# Nanobody mutations against a periplasmic heavy metal sensor

The surface covered by this nanobody was mostly helical, with lysines and an arginine set among hydrophobic side chains and loops along its edge. It belongs to a periplasmic heavy metal sensor from Campylobacterota.

Target sequence: MLKKSKYLLSAALLGLLVSFTPASQLEAAPMKKGSKPFLIQNPNLPHLTMLVKKMWDSKELALTPKQKKELLQVRKQTLSSVMGLKKKIMPLEQKIAKLSQQGVAPQELKSLVDKVASYKAQATMTHLQCIYDTKKILSKEQLRTLLHK

Starting nanobody: QVQLQESGGGLVQAGGSLRLSCAASEHTFNPYIVGWFRQAPGKEREFVAAIDWSSGSTYYADSVKGRFTISRDNAKRTQYLQMSSLKPEDTAVYYCAADFLGGTLRKPELVDYWGQGTQVTVSS

In silico complex, binder last:
């Protein structure tokens, strides 16, 4: 499970695919639209609240008014948690980067790194909760439609 | 919490121009899409324009195409709506809007964060 997140974190290098050049695995790549570098990057952990918004009025998805209300509540809860965690993570990452640039030894950064890791774990739990809550609202057929399965 | 603040509204003659600005209060606010909606008296809030923050792709309501231009300044965390060839029917409260978690910014109910609104009045 954890090994698959490494693929997504490094996937921006040059793009080896049919439509992307392959050689950028280690270079600074442009941040992709919708990138969430704090989270496990795996196709089996989809960003359902984004997919639902993209198909909000789709006849194929056919969300009911009750489902729309419940999905907006899930999105609001997810939004609040993600914003709160981002406000805690970003300043700590900036501080770690600054201290590293000043030559501070890695062992002296451990407490800051551990704190960031704890907040990133909370971000993963938020993502898993969002998937869980969204799946409870949708039918199996609706979920297959979102995932093109 | 995140606050979006509009500025640049006011009274202008038909055919005139205004530029609206919207800034976020938090430097950690990195939305996927930002844009504008407007609401005239007695009407529902309607989409005006949006810009995808990373790609710079722009989208406009048919009623404003060719007259309005949306843009962004990443360093200032600010988006702009340049309004030209203004008409009396453009009179409305203009709201800054953002999509933070990804998706779309096409309907009011799908907006993650709103601004407080700025009045634009176009006199004949």

The structures and binding effects described here came from computation, so they are plausible estimates and were never measured. Residues are numbered sequentially along each chain, without an antibody numbering scheme. Each design mutated one nanobody residue in the incumbent, the best design up to that point.

## F29W

F29, in CDR1, rested against target M83. Following F29W, the nanobody was predicted to bind more tightly, and this design became the incumbent. W29 kept M83 and also reached target K86, although nanobody F100 lost contact with target L79. The larger ring probably covered more of the helix.

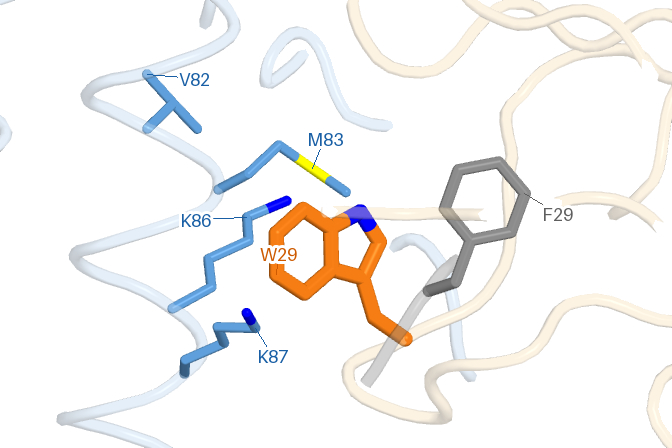
F29W beside target M83 and K86, with the old side chain gray, the new one orange and target residues blue. Throughout, dashed lines are the polar contacts of just the one model drawn; the description keeps to bonds found in a majority of the models.

## L101Y

L101, in CDR3, nestled among target R75, T78, L79 and V82. Given L101Y, predicted binding dropped sharply, and leucine stayed. Tyrosine touched only R75 and L79, the nanobody shifted, and its backbone hydrogen bonds from residues 102 and 104 disappeared. The long, flat ring apparently fitted poorly in a site suited to a compact branched chain.

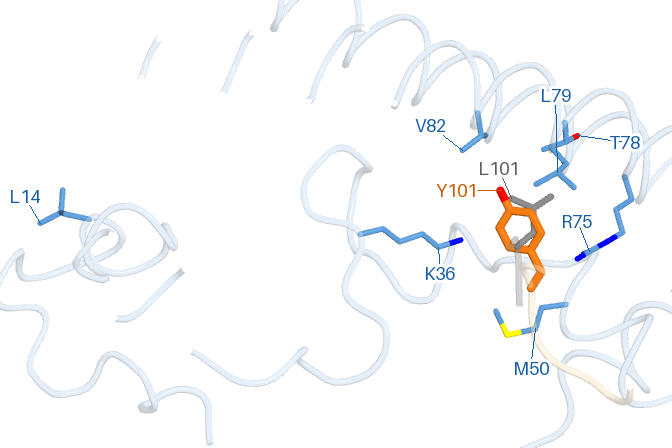
L101Y with target R75, T78, L79 and V82.

## D112E

D112, in CDR3, formed a salt bridge with target R75 and lay against target L79. For predicted binding, D112E was strongly detrimental and was dropped. No reliable bound arrangement emerged. Since the charge was preserved, the side chain's length seems to matter.

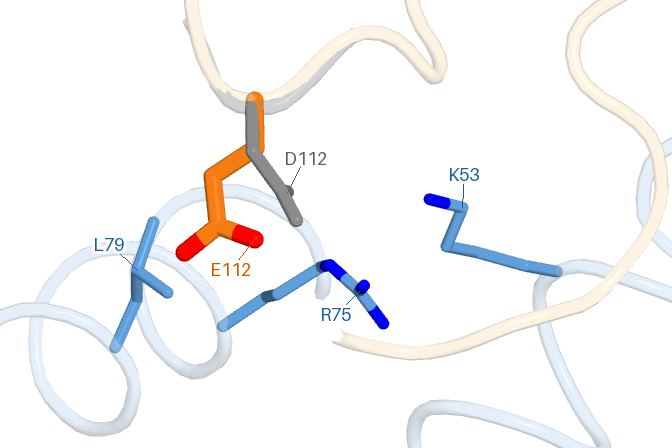
D112E overlaid on the earlier pose, near target K53, R75 and L79.

## D112G

The same aspartate, still paired with target R75, was next changed to glycine. The D112G variant showed greatly reduced binding in the prediction and was set aside. Its placement on the target was uncertain. Glycine offers neither charge nor packing surface, and may also have loosened the loop.

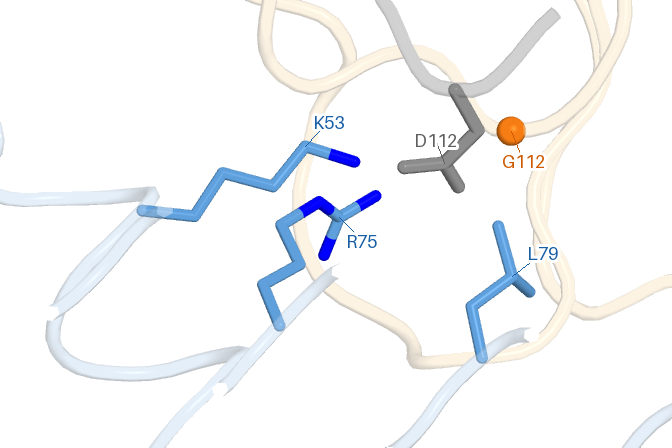
D112G with target K53, R75 and L79.

## T28Y

T28, in CDR1, only grazed target M83 and M90. Following T28Y, the nanobody was expected to bind more tightly, and the mutation joined F29W in the incumbent. Y28 lay against target M90, P91 and Q94 and hydrogen-bonded to Q94, probably because the ring spanned a gap that threonine could not. Nearby, target K86 lost its contact with nanobody W29 but gained a hydrogen bond from N30, while nanobody F100 regained target L79.

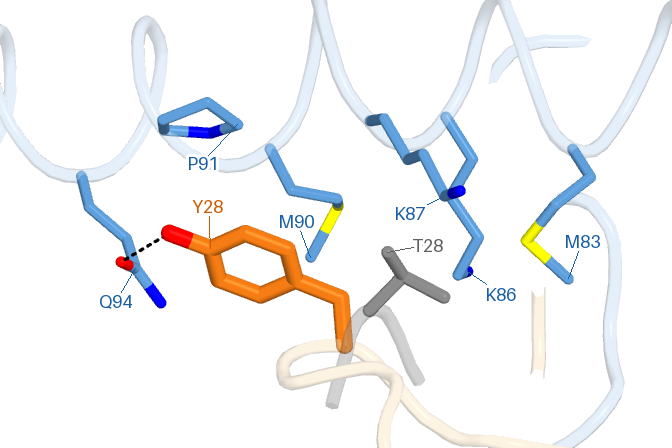
T28Y with target M90, P91 and Q94.

## G103Q

G103, in CDR3, lightly brushed target M50, K53 and K54. Given G103Q, modelled binding fell steeply, so glycine was retained. The variant could not be placed with confidence. The loop may have no room for glutamine here, or may need a backbone shape that glycine adopts easily.

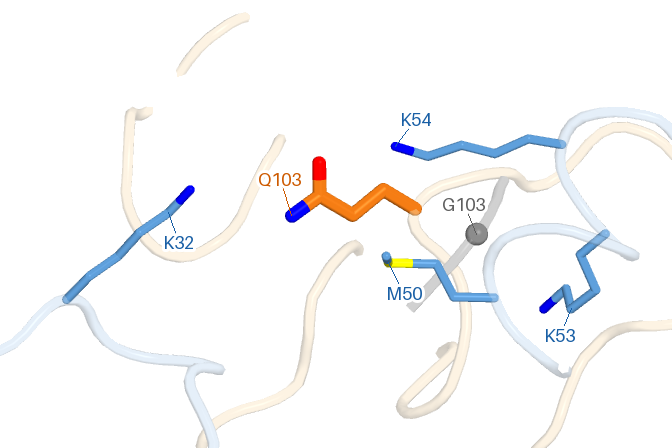
G103Q overlaid on the earlier pose, near target M50, K53 and K54.

## T104S

T104, in CDR3, hydrogen-bonded to target K53 through its backbone. For predicted binding, T104S was beneficial, and the incumbent now carried F29W+T28Y+T104S. Serine kept the bond, and nanobody D112 gained a salt bridge to K53, although nanobody K107 came close to the like-charged target K68. Removing a methyl group may have let the loop settle better around K53.

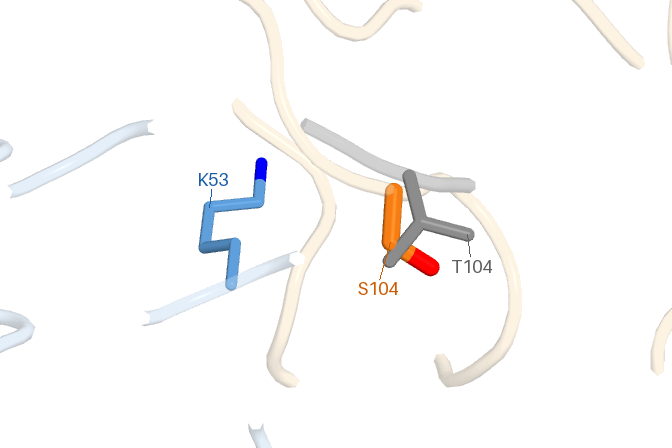
T104S with target K53.

## R106T

R106, in CDR3, had no lasting contact with the target. The R106T variant showed essentially unchanged predicted binding, and the incumbent stood. Threonine made no lasting contact either, which suggests that this side chain contributed little to the interface.

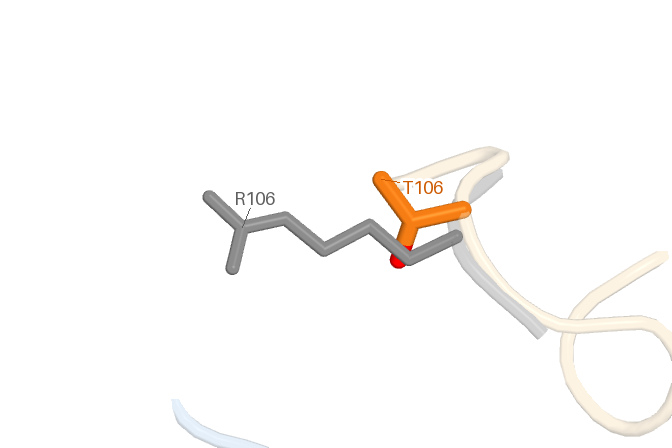
R106T, with no target residue near enough to be drawn.

## G102Y

G102, in CDR3, made a backbone hydrogen bond to target R75. Following G102Y, the nanobody was predicted to bind far less tightly, and the mutation was discarded. Tyrosine lay against target M50 and K54 instead, and the nanobody moved, losing the salt bridge between its E26 and target K87, among other contacts. The ring probably could not fit where the backbone approached R75.

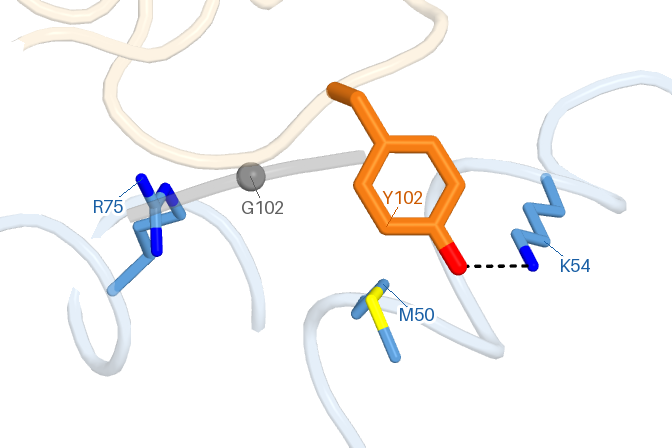
G102Y with target M50, K54 and R75.

## D112A

In this incumbent, D112 bridged both K53 and R75 of the target and still touched L79. Given D112A, computed binding dropped a long way, and aspartate remained. No dependable complex was obtained. A methyl group cannot pair with either positive charge, which likely contributed.

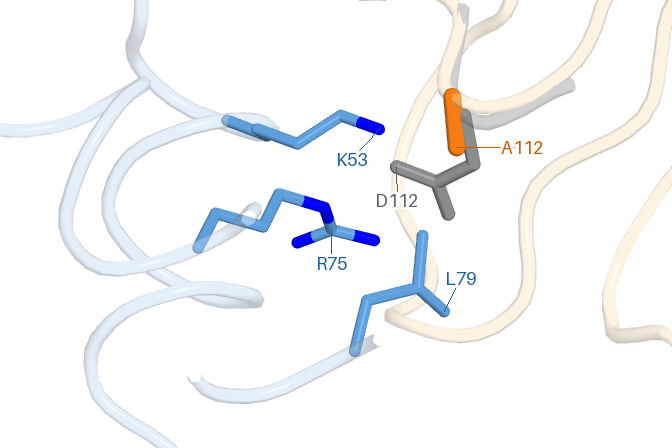
D112A overlaid on the earlier pose, near target K53, R75 and L79.

## L110E

L110, in CDR3, lay against target K53 and W56, with its backbone hydrogen-bonded to K53. For modelled binding, L110E was highly detrimental and was not kept. The variant found no convincing position on the target. Even beside a lysine, an acid seemed a poor substitute for hydrophobic contact with the tryptophan ring and the lysine's carbon chain.

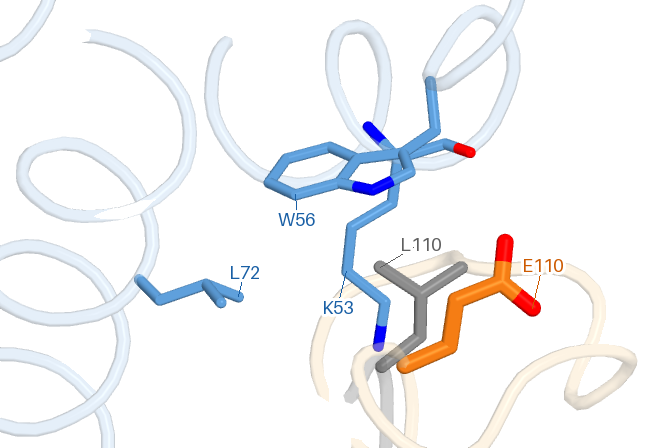
L110E overlaid on the earlier pose, near target K53, W56 and L72.

## G102Q

G102, whose backbone bonded to target R75, was next replaced by glutamine. The G102Q variant showed much weaker predicted binding, leaving the incumbent in place. The nanobody shifted, and Q102 only skimmed target F20, E27 and A29. As a flexible polar chain fared badly just as the ring had, this position probably needs glycine's small size or backbone freedom.

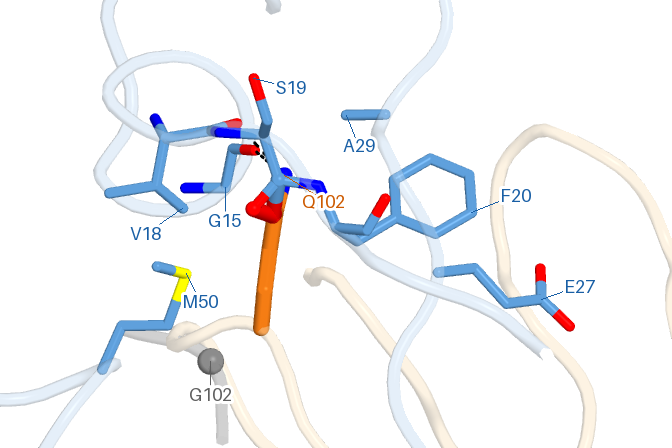
G102Q with target F20, E27 and A29.

## Y32I

Y32, in CDR1, hydrogen-bonded to the backbone of target G34 and touched target K36 and M50. Following Y32I, the nanobody was expected to bind less tightly, so tyrosine stayed. Isoleucine made no persistent contact, and nanobody L101 lost target T78. A short, branched, nonpolar side chain may suit this edge of the site poorly.

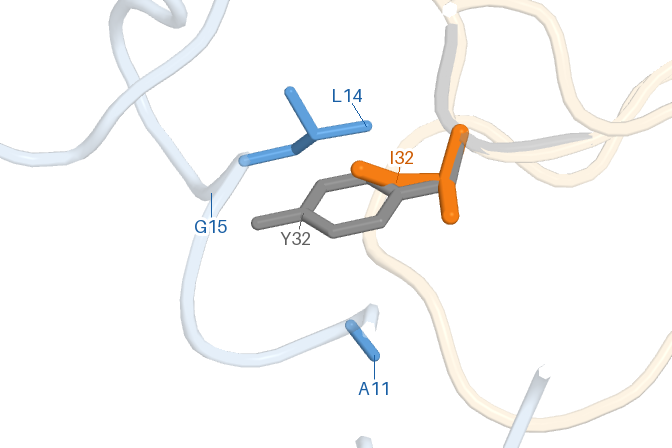
Y32I with target A11, L14 and G15.

## L110N

L110, lying against target K53 and W56, was next changed to asparagine. Given L110N, predicted binding fell heavily, and leucine was kept. The bound arrangement was unresolved. Asparagine is neutral and near leucine in size, so lost hydrophobic packing is the likeliest cause shared with L110E.

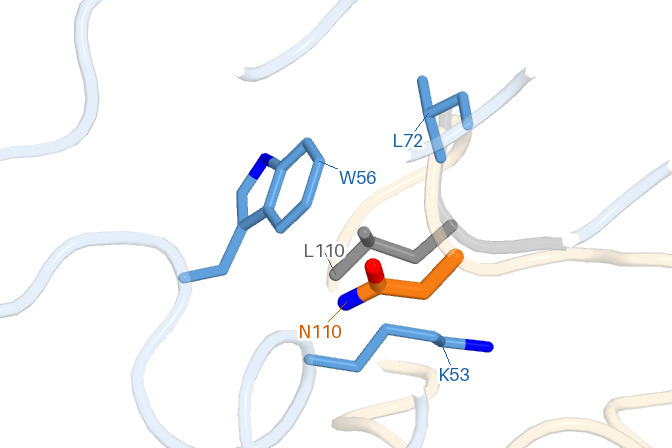
L110N overlaid on the earlier pose, near target K53, W56 and L72.

## Y28T

In this incumbent, Y28 rested on target M90, and Y28T restored the starting residue. For predicted binding, the reversal was detrimental and was not adopted. Threonine touched target K86 and M90, so the contacts alone do not explain the loss, but the result agreed with the earlier preference for tyrosine.

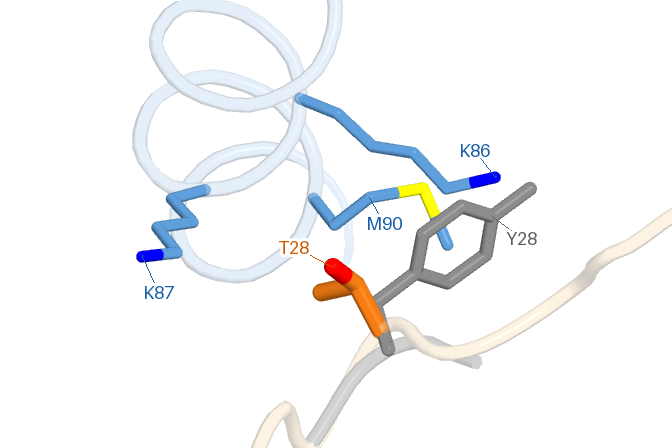
Y28T with target K86, K87 and M90.

## S104D

S104 held the backbone hydrogen bond to target K53. The S104D variant showed sharply reduced binding in the model, and serine remained. Aspartate scarcely reached K53, and nanobody Y32, F100 and L101 each lost a contact, though L101 picked up target T49. A charge here may have distorted the loop, which seemed to prefer a small neutral residue.

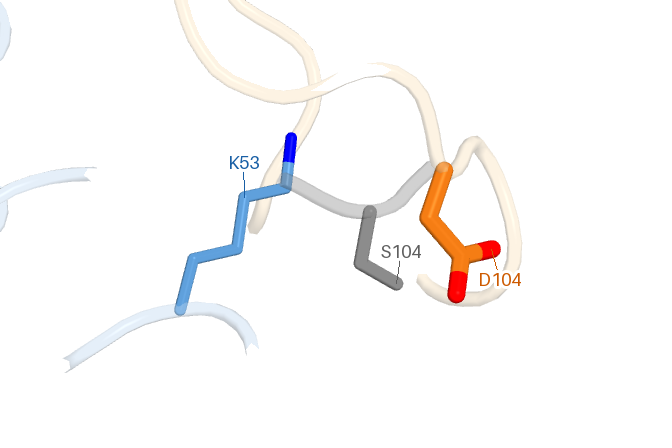
S104D with target K53.

## D112L

D112, between target K53 and R75 and beside L79, was next changed to leucine. Following D112L, the nanobody was predicted to bind much less tightly, and the mutation was dropped. No trustworthy complex emerged. Leucine roughly matches aspartate's shape, so together with the other substitutions this suggests a need for both negative charge and short reach.

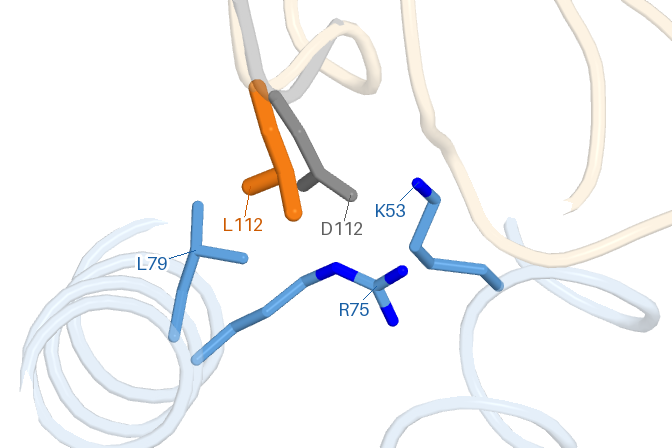
D112L overlaid on the earlier pose, near target K53, R75 and L79.

## Y32Q

Y32, in contact with target G34, K36 and M50, was next replaced by glutamine. Given Y32Q, predicted binding stayed about level, and the incumbent was retained. Glutamine, like isoleucine, made no persistent contact. Tyrosine's contacts therefore appeared dispensable, and their loss cannot by itself explain the Y32I result.

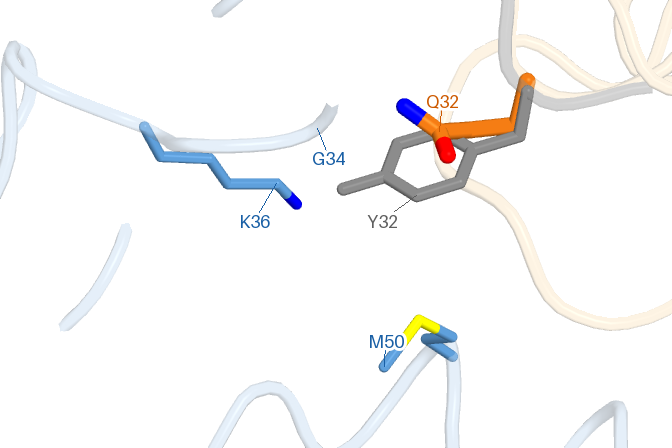
Y32Q with target G34, K36 and M50.

## The final design

The best design was F29W+T28Y+T104S. It was predicted to bind far better than the starting nanobody, with moderate confidence in the modelled interface.

Final sequence: QVQLQESGGGLVQAGGSLRLSCAASEHYWNPYIVGWFRQAPGKEREFVAAIDWSSGSTYYADSVKGRFTISRDNAKRTQYLQMSSLKPEDTAVYYCAADFLGGSLRKPELVDYWGQGTQVTVSS

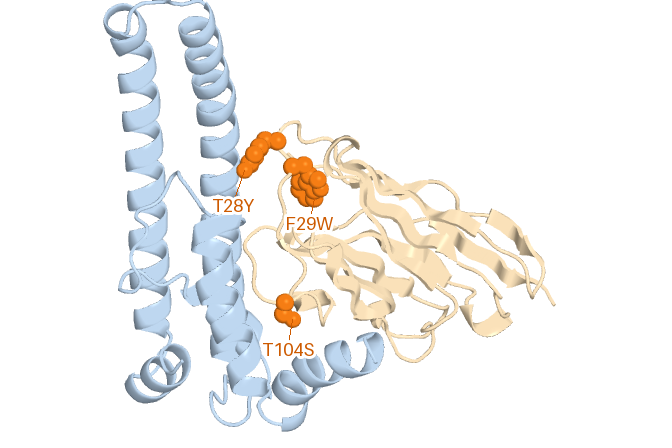
The whole final complex, with the target pale blue, the nanobody pale orange and the mutated side chains as orange spheres.

## What this target wants from a binder

The predictions favored a CDR3 fitted closely around target K53 and R75. Nanobody D99 and D112 formed salt bridges to both, and only aspartate served at 112 among the residues tried. Leucine was preferred at 101, against target T78, L79 and V82, and at 110, against target W56. Glycines at 102 and 103 and serine at 104 probably let the backbone approach closely enough to hydrogen-bond.

Nanobody F100 and Y113 covered target L79 and M83, E109 contacted target W56, and E26 and K107 paired with target K87 and D57 respectively, although none of these was mutated. In CDR1, the predictions favored large aromatics: tyrosine at 28, against target M90, and tryptophan at 29, despite its lack of a clear contact in the final model. Position 106 tolerated threonine, and 32 tolerated glutamine but not isoleucine.

The predictions argued against bulk at 101–103, polar residues at 110 and any of the tested replacements for D112. Although the surface is rich in positive charge, new acids at 104 and 110 were both strongly disfavored.